Mutating a nanobody against a Gloeocapsopsis DUF559 protein

Our target is a DUF559 domain-containing protein from Gloeocapsopsis, possibly just one domain of it: MPALSDTYSTNIQHILSDALTSAGIEHIQNHCLDGYHFNFAFPGHKLIVEVDSNKYSGNLYKKAEQKADDQQRDARLNQLGYQVIRYSNQAVKNSTKGVVLSIQRHLLACQAQKTK

Our starting nanobody, numbered like the target simply along its chain: QVQLVESGGGLVQPGGSLRLSCVDSRSGFGLRLKNWYRQAPGKERELVAALFPLGDTYYADSVKGRFTISRDNAKNTVYLQMRDLKPEDTAVYYCNLRILGSPKDAPWGQGTQVTVSS

In silico complex, binder last:
């Protein structure tokens, strides 16, 4: 029987994917880059978007370990020219339009167009 | 291959107004980010205004309050309404429409000349 948090996280990712599609924003889900898997990727804009669950709520040891792992991943991606942005499940569910607007602004600010 | 056609440029006095149009004959117009760029002689091309598919907008500081971007999806047309034009607005104006998040290059139109001169 699958865990409720895994089913909940999958539903939240579908909410964001549908909202991005409705906004005309092309994205890749479950993208593999440098051996890591990411929820959402925009390779032409060197942007990674992660939707973080609170699955280690109440376990400070696991939360600290996850935070350190995320920092190491982010530093590696930053060296490759990527920006990593994280949103909580709650933000995606409760403020979906705000999350999409934030992503739009980041994509506009990134390398969205080739220079001459 | 001409996919984007800009029009509406011309010679205008300072303080005047012009409305630029850009027709995109490709399918999928409503989903594209609509951009207007301009390039003055000897300068780099700069983003002037953008209109997101869901209606949010961006304007460069130099044109904020004077320029308005809009669209008509049924006519596959994006507009740039320019008011209170200044000599510094003299440039070739280009539309460029692209799917946000896509790695694909978007085509450029031929551009339309705007000249603000007394």
């Amino acid at each position: 029987m699958p865990a409720l948090s895994d089913t909940y996280s999958t539903n939240i990712q579908h909410i964001l994917s549908d909202a991005l599609t409705s906004a005309g924003i092309e994205h890749i889900q479950n993208h593999c880059l440098d051996g890591y898997h990411f929820n959402f990727a925009f390779p032409g804009h060197k942007l990674i978007v992660e939707v973080d669950s609170n699955k280690y709520s109440g376990n400070l040891y696991k939360k600290a370990e996850q935070k350190a792992d995320d920092q190491q991943r982010d530093a590696r991606l930053n060296q490759l020219g990527y920006q990593v942005i994280r949103y909580s499940n709650q933000a995606v569910k409760n403020s979906t339009k705000g999350v999409v607007l934030s992503i739009q602004r980041h994509l506009l600010a990134c390398q969205a167009q080739k220079t001459k | 291959q001409v996919q984007l056609v800009e029009s509406g440029g011309g010679l205008v006095q300072p303080g005047g107004s012009l409305r630029l149009s850009c027709v995109d004959s490709r399918s999928g117009f409503g989903l594209r980010l609509k951009n207007w760029y301009r390039q003055a002689p000897g300068k780099e091309r700069e983003l002037v205004a953008a209109l997101f598919p869901l209606g949010d907008t961006y304007y460069a500081d130099s044109v904020k309050g004077r320029f308005t971007i809009s669209r008509d999806n049924a006519k596959n047309t994006v507009y740039l309404q320019m008011r209170d034009l200044k000599p510094e607005d003299t440039a070739v104006y280009y539309c460029n429409l692209r799917i946000l998040g896509s790695p694909k290059d978007a085509p450029w139109g031929q551009g339309t000349q705007v000249t603000v001169s007394s």

Every structure and binding outcome here is a computational estimate, and none has been measured.

Round 1. The starting design is our reference, and we try R98→K + K104→E + A106→G in its CDR3. R98 grazes the target's H45, while the other two have no steady contact. Predicted affinity holds level, so the reference stays. K98 packs against the target's Q111, but E104 and G106 remain unengaged, which may be why even a charge reversal passes unnoticed.

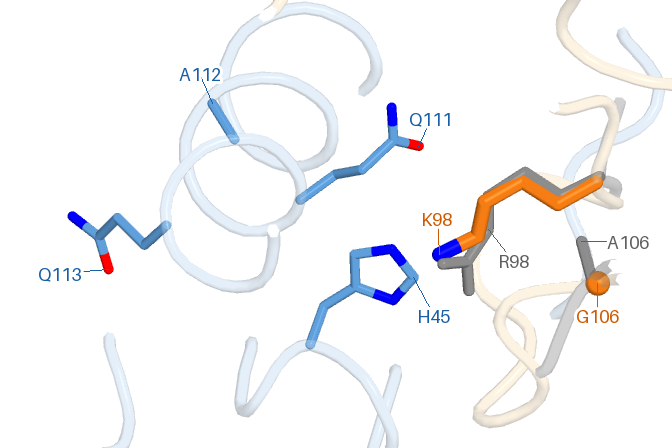
R98→K and A106→G near target H45 and Q111, with old side chains gray, new ones orange and target residues blue. These views use one predicted model apiece and draw its polar contacts as dashes; the discussion ignores those that don't recur across predictions.

Round 2. Next comes Y58→I + R98→Y. In CDR2, Y58 lies against the target's L108, and R98 again just brushes H45. Predicted affinity falls sharply, and no reliable binding arrangement emerges. Isoleucine may cover L108 less well than a flat ring, but we cannot separate the two mutations.

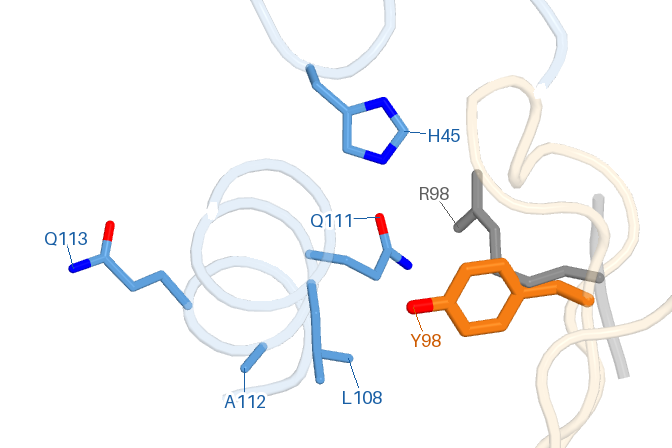
R98→Y beside target H45, L108 and Q111.

Round 3. We make a single CDR3 mutation, G101→S, where the glycine lightly touches the target's E26, F42, H45 and L107. The fall in predicted affinity is steep, and the nanobody has no convincing placement. Probably there is no room for a side chain here, or the loop needs a backbone shape that glycine allows.

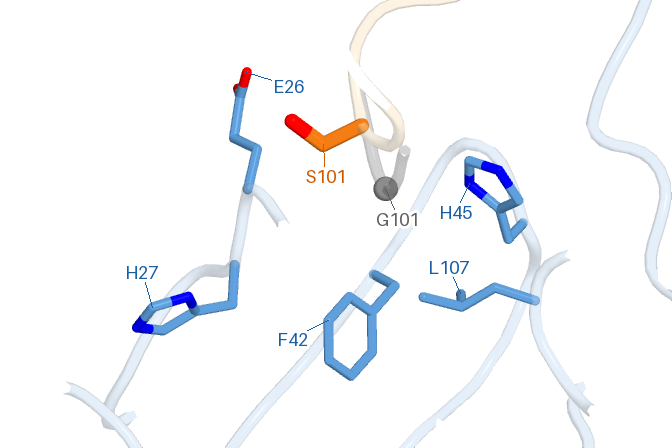
G101→S overlaid on the reference pose, among target E26, F42, H45 and L107.

Round 4. Now take L54→M + S102→V. L54 in CDR2 rests on the target's A23, and S102 in CDR3 packs against and hydrogen-bonds to its E26. Predicted affinity drops a long way, leaving the docking uncertain. Valine has no hydroxyl to offer the glutamate, though the more flexible methionine could also be responsible.

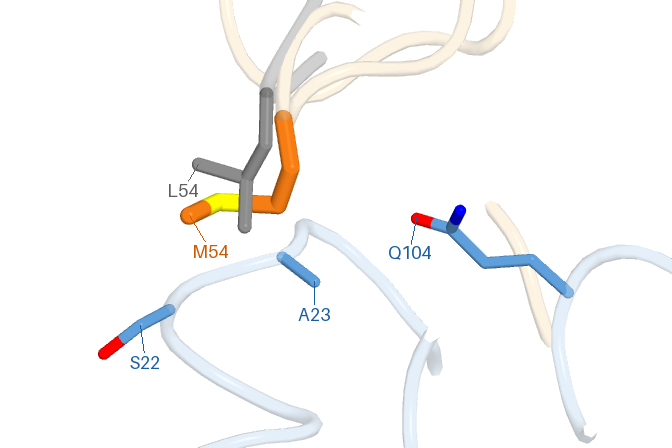
L54→M overlaid on the reference pose, near target S22, A23 and Q104.

Round 5. With P103→T we replace a CDR3 proline that skims the target's E26 and G44. Predicted affinity hardly moves, and we keep the reference. Threonine makes the same faint contacts, suggesting that the loop does not depend on proline's rigidity here.

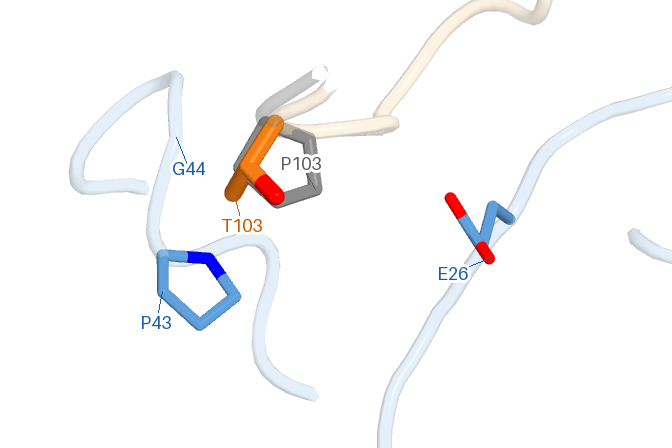
P103→T beside target E26, P43 and G44.

Round 6. Here we combine L54→F + L100→Q + S102→T. L54 and S102 meet the target's A23 and E26, as before. L100 in CDR3 nestles against the target's I25, Q104 and L107, and its backbone hydrogen-bonds to that of E26. Predicted affinity falls far, with no trustworthy complex to inspect. A polar amide seems a poor match for that largely hydrophobic patch, but any of the three could contribute.

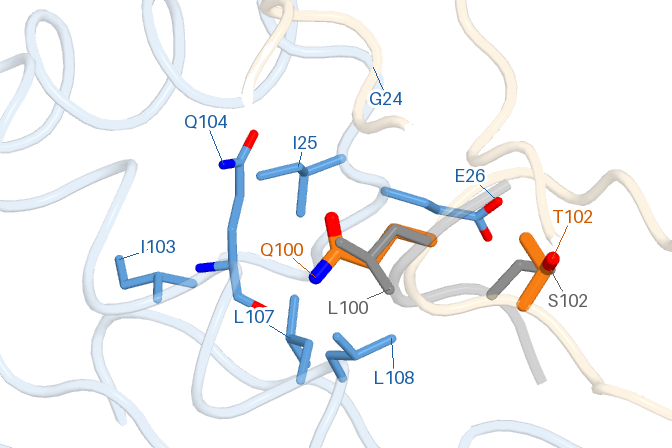
L100→Q and S102→T overlaid on the reference pose, near target I25, E26, Q104 and L107.

Round 7. Consider P53→R + Y58→F + P103→S. P53 in CDR2 sits on the target's A23, Y58 on its L108, and P103 barely reaches its E26 and G44. Predicted affinity rises, and all three mutations enter the reference. R53 keeps the A23 contact and hydrogen-bonds to the target's S22 backbone, F58 still covers L108, and S103 hydrogen-bonds to the G44 backbone. The binder's R98 also settles against the target's Q111. The added hydrogen bonds may help, though no one mutation can claim the gain.

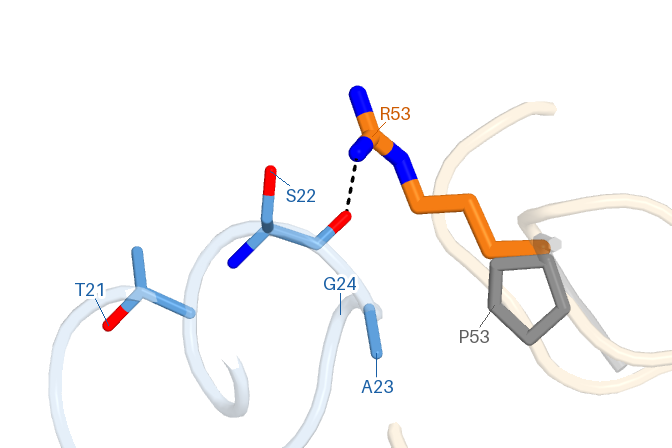
P53→R beside target S22, A23 and G24.

Round 8. On this reference we test F52→Y + L54→Q + D105→W. F52 in CDR2 packs against the target's Q104 and L108, L54 rests on its A23, and D105 in CDR3 now has no steady partner. We get a large fall in predicted affinity and no dependable pose. Adding polar groups at two nonpolar side chains may be costly, and the bulky tryptophan could disturb CDR3.

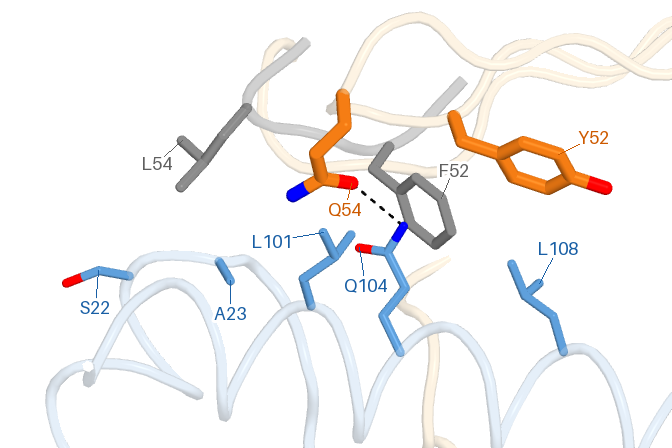
F52→Y and L54→Q near target A23, Q104 and L108.

Round 9. The mutations are F58→I + R98→H + L100→Y. F58 covers the target's L108, and L100 fills the patch at its I25, Q104 and L107. R98 packs against and hydrogen-bonds to the target's Q111, close to the like-charged K114. Predicted affinity plunges, and the binding geometry is unresolved. Tyrosine may be too large for the leucine's place, and I58 again accompanies a loss, but neither is isolated.

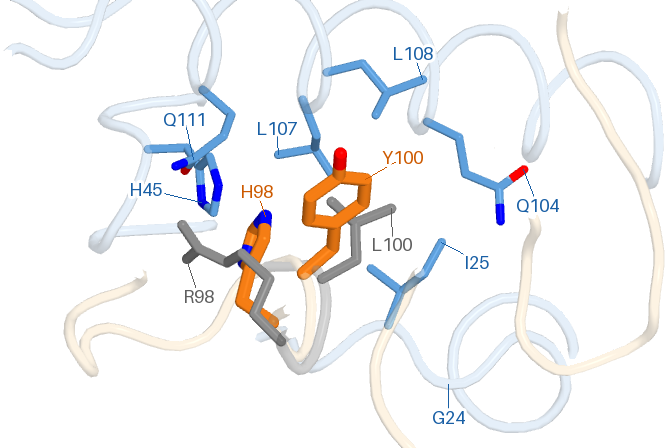
L100→Y and R98→H near target I25, H45, L107 and Q111.

Round 10. We turn to F52→L + F58→Y + S103→G. Both phenylalanines lean on the target's L108, F52 also meets its Q104, and S103 bonds to its G44 backbone. Again predicted affinity falls heavily, without a credible pose. The starting design accommodated Y58, so suspicion leans toward the missing ring at 52 or the missing hydroxyl at 103.

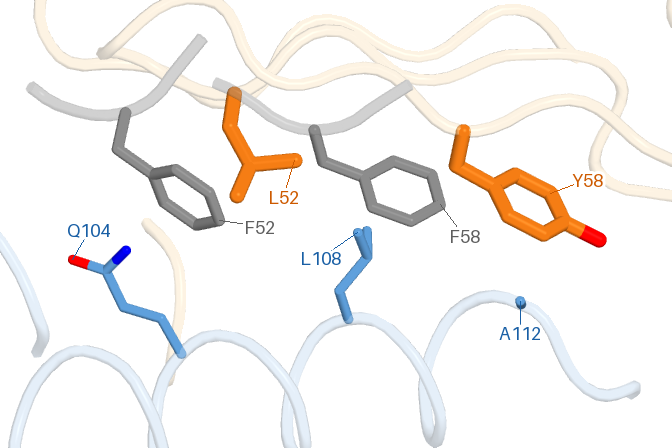
F52→L and F58→Y near target Q104, L108 and A112.

Round 11. Next is L31→R + R53→A. L31 in CDR1 only grazes the target's G24, while R53 packs on its A23 and bonds to its S22 backbone. Predicted affinity rises, and this pair joins the reference. Yet R31 and A53 barely reach G24 and A23, respectively, and hydrogen bonds disappear from binder R98 to target Q111 and from binder S102 to target E26. The contacts do not explain the gain, though the bond to S22 appears dispensable.

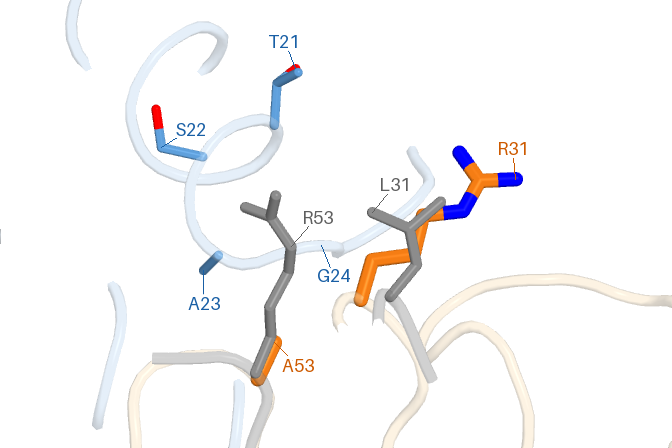
R53→A and L31→R near target S22, A23 and G24.

Round 12. We try F52→L + F58→E + R98→Y, replacing both rings on the target's L108 and the arginine against its Q111. The result is a steep fall in predicted affinity. E58 forms a salt bridge with the target's R105 and Y98 packs on Q111, but L52 only brushes Q104. The binder's N35 and Y37 lose their hydrogen bonds to Q111, and its D56 leaves the target's L101. The salt bridge apparently cannot make up for uncovering L108 and loosening these other contacts.

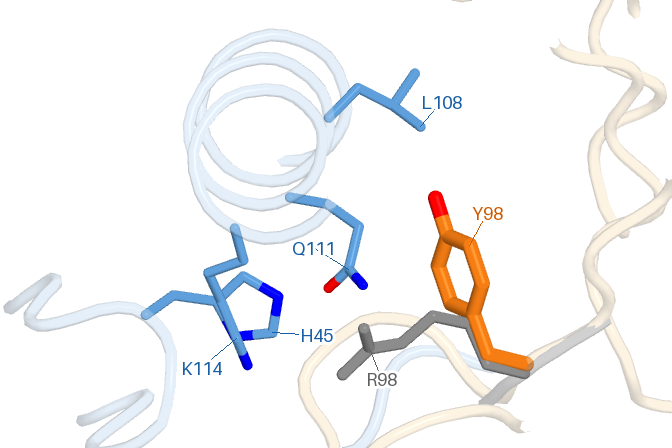
R98→Y among target H45, L108, Q111 and K114.

Round 13. G30→R alters a CDR1 position with no steady target contact. Predicted affinity is essentially unchanged, and the reference stands. The arginine finds no partner either, presumably because it lies outside the interface.

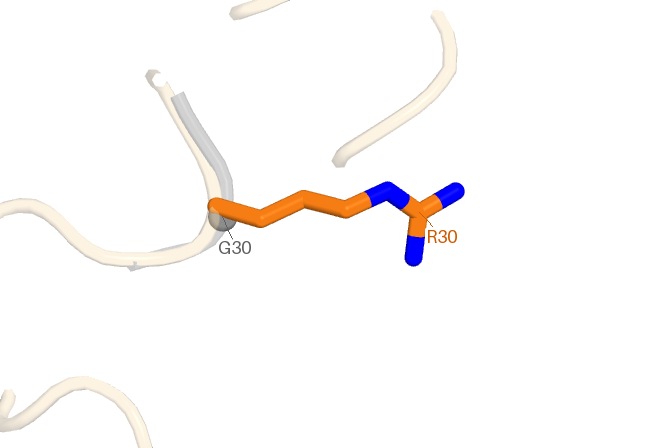
G30→R, with no target residue close enough to draw.

Round 14. Now we pair R98→W + L100→N. R98 lies against the target's Q111, and L100 against its I25, Q104 and L107. Predicted affinity falls, though less drastically than in earlier losses. The pose shifts, with W98 spreading over the target's H45, L107, L108 and Q111. N100 keeps I25 and the backbone bond to E26 and hydrogen-bonds to Q104, but loses L107. In the binder's framework, N35 and Y37 give up their bonds to Q111, and Y37 moves from the target's T115 toward L108 and A112. The tryptophan's broad contact may not repay the shift and the lost leucine packing.

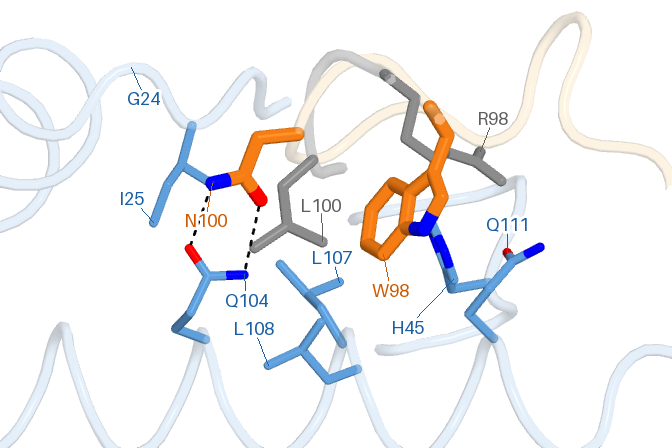
L100→N and R98→W near target I25, H45, L107 and Q111.

Round 15. R98→P, on its own, replaces the arginine that packs on the target's Q111 near K114. Predicted affinity rises, so the proline goes into the reference. P98 keeps the Q111 contact, while binder L47 gains packing on target A112 and binder S102 on target E26, although N35 and Y37 lose their bonds to Q111. Proline removes a likely repulsion from K114, which lysine would have retained, and it may also steady CDR3.

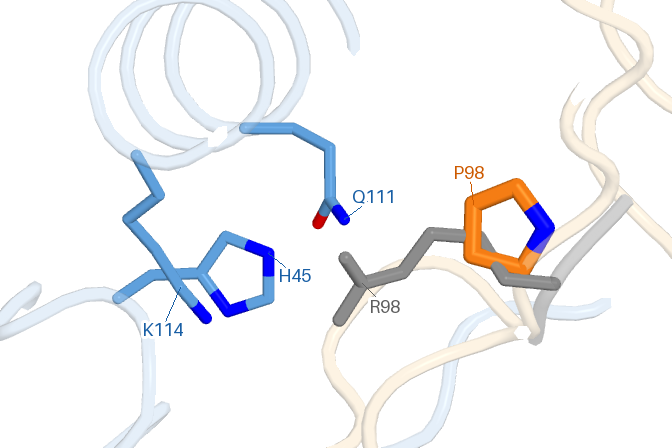
R98→P beside target H45, Q111 and K114.

Round 16. G101→E returns us to the glycine lying close to the target's E26, F42, H45 and L107. Predicted affinity collapses, and no clear binding mode remains. A negative charge near E26 may hurt, but small, neutral serine also lost heavily, so crowding or backbone strain is the likelier common cause.

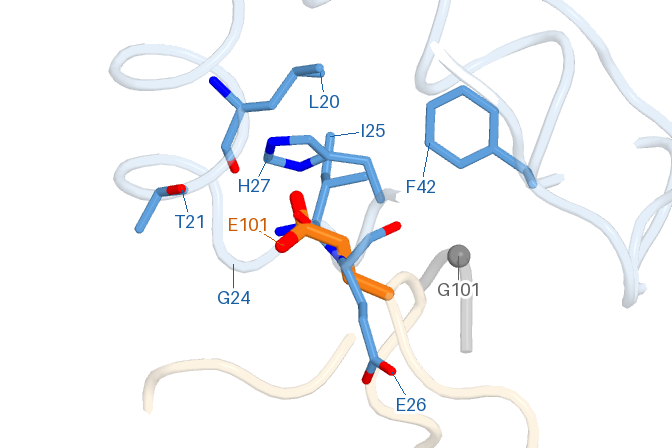
G101→E overlaid on the reference pose, near target I25, E26, H27 and F42.

Round 17. We make F52→L alone, changing the ring that spans the target's Q104 and L108. That is enough for a large fall in predicted affinity. L52 retains Q104 but loses L108. The binder's L47 and A50 also come off L108, and L47 off A112, while S102 regains its bond to the target's E26. The ring seems to seat a whole hydrophobic cluster, so its removal could account for much of the loss in rounds 10 and 12.

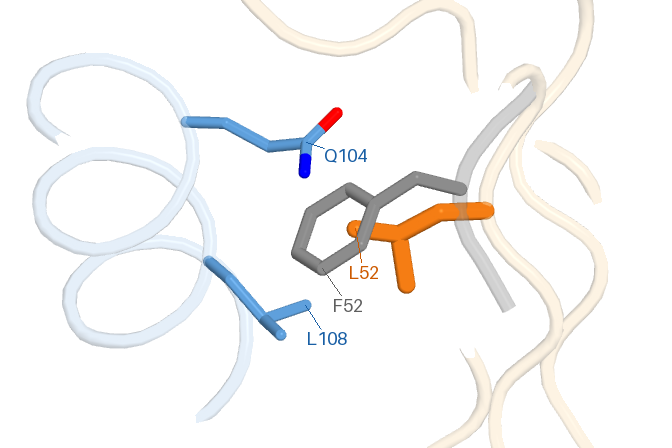
F52→L beside target Q104 and L108.

Round 18. T57→Q changes a CDR2 residue that makes a backbone hydrogen bond with the target's R105. Predicted affinity stays about where it was, and so does the reference. Q57 only brushes R105, so that bond probably contributes little.

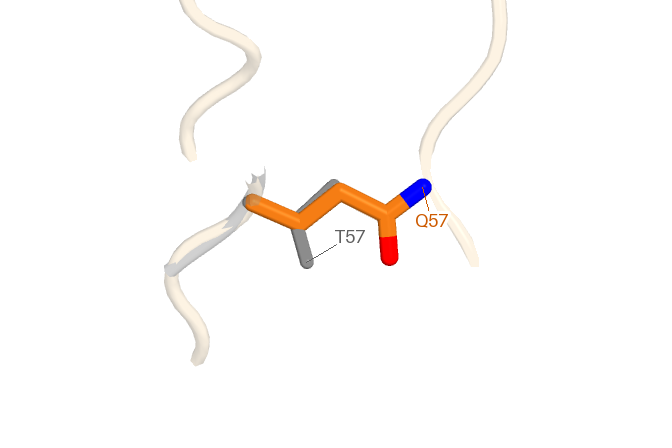
T57→Q, with no target residue near enough to be shown.

Round 19. We test A50→Q + L54→W + L100→H. A50 in CDR2 packs on the target's L108, L54 on its S22 and A23, and L100 on its I25, Q104 and L107. Predicted affinity falls a great deal, with no reliable placement. Each mutation adds bulk or polarity at a close-packed site, and we cannot apportion the loss.

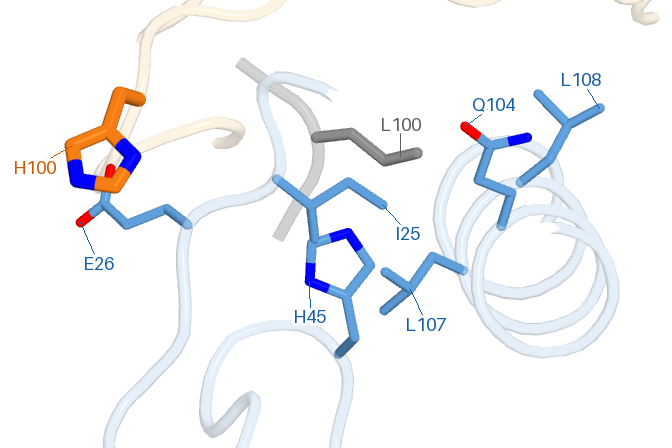
L100→H overlaid on the reference pose, near target I25, E26, Q104 and L107.

The best design is therefore the round 15 reference, carrying L31→R + P53→A + Y58→F + R98→P + P103→S. Its interface is modelled with confidence, and its predicted affinity is far above that of the start.

Its sequence is: QVQLVESGGGLVQPGGSLRLSCVDSRSGFGRRLKNWYRQAPGKERELVAALFALGDTFYADSVKGRFTISRDNAKNTVYLQMRDLKPEDTAVYYCNLPILGSSKDAPWGQGTQVTVSS

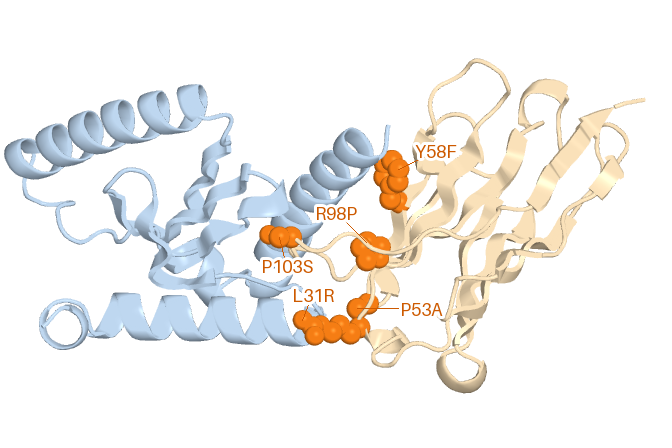
The whole final complex, with the target pale blue, the binder pale orange and side chains that differ from the start as orange spheres.

So what does this target want? The predictions favor hydrophobic cover for its helix around L108, supplied by the binder's L47, A50, F52 and F58. Phenylalanine at 52 has the clearest support, and an aromatic ring appears preferable at 58. Along that helix, binder D56 forms a salt bridge with target R105, and binder Y37 and W108 meet target T115.

In CDR3, the predictions favor proline over arginine at 98, near the target's K114, and glycine at 101. They also favor leucine at 100, packed on the target's I25 and L107 with its backbone bonded to E26. The binder's S102 and S103 suit the polar edge at target E26 and G44, and its L54 suits target S22 and A23. These last four preferences are less certain, resting on combined mutations.

The changes to avoid are a side chain at binder position 101, loss of the ring at 52 and, more tentatively, polar or bulky replacements at 54 and 100. Positions 30, 57, 104 and 106 look tolerant. Throughout, preserving the snug hydrophobic fit seems to matter more to predicted affinity than adding a hydrogen bond or salt bridge.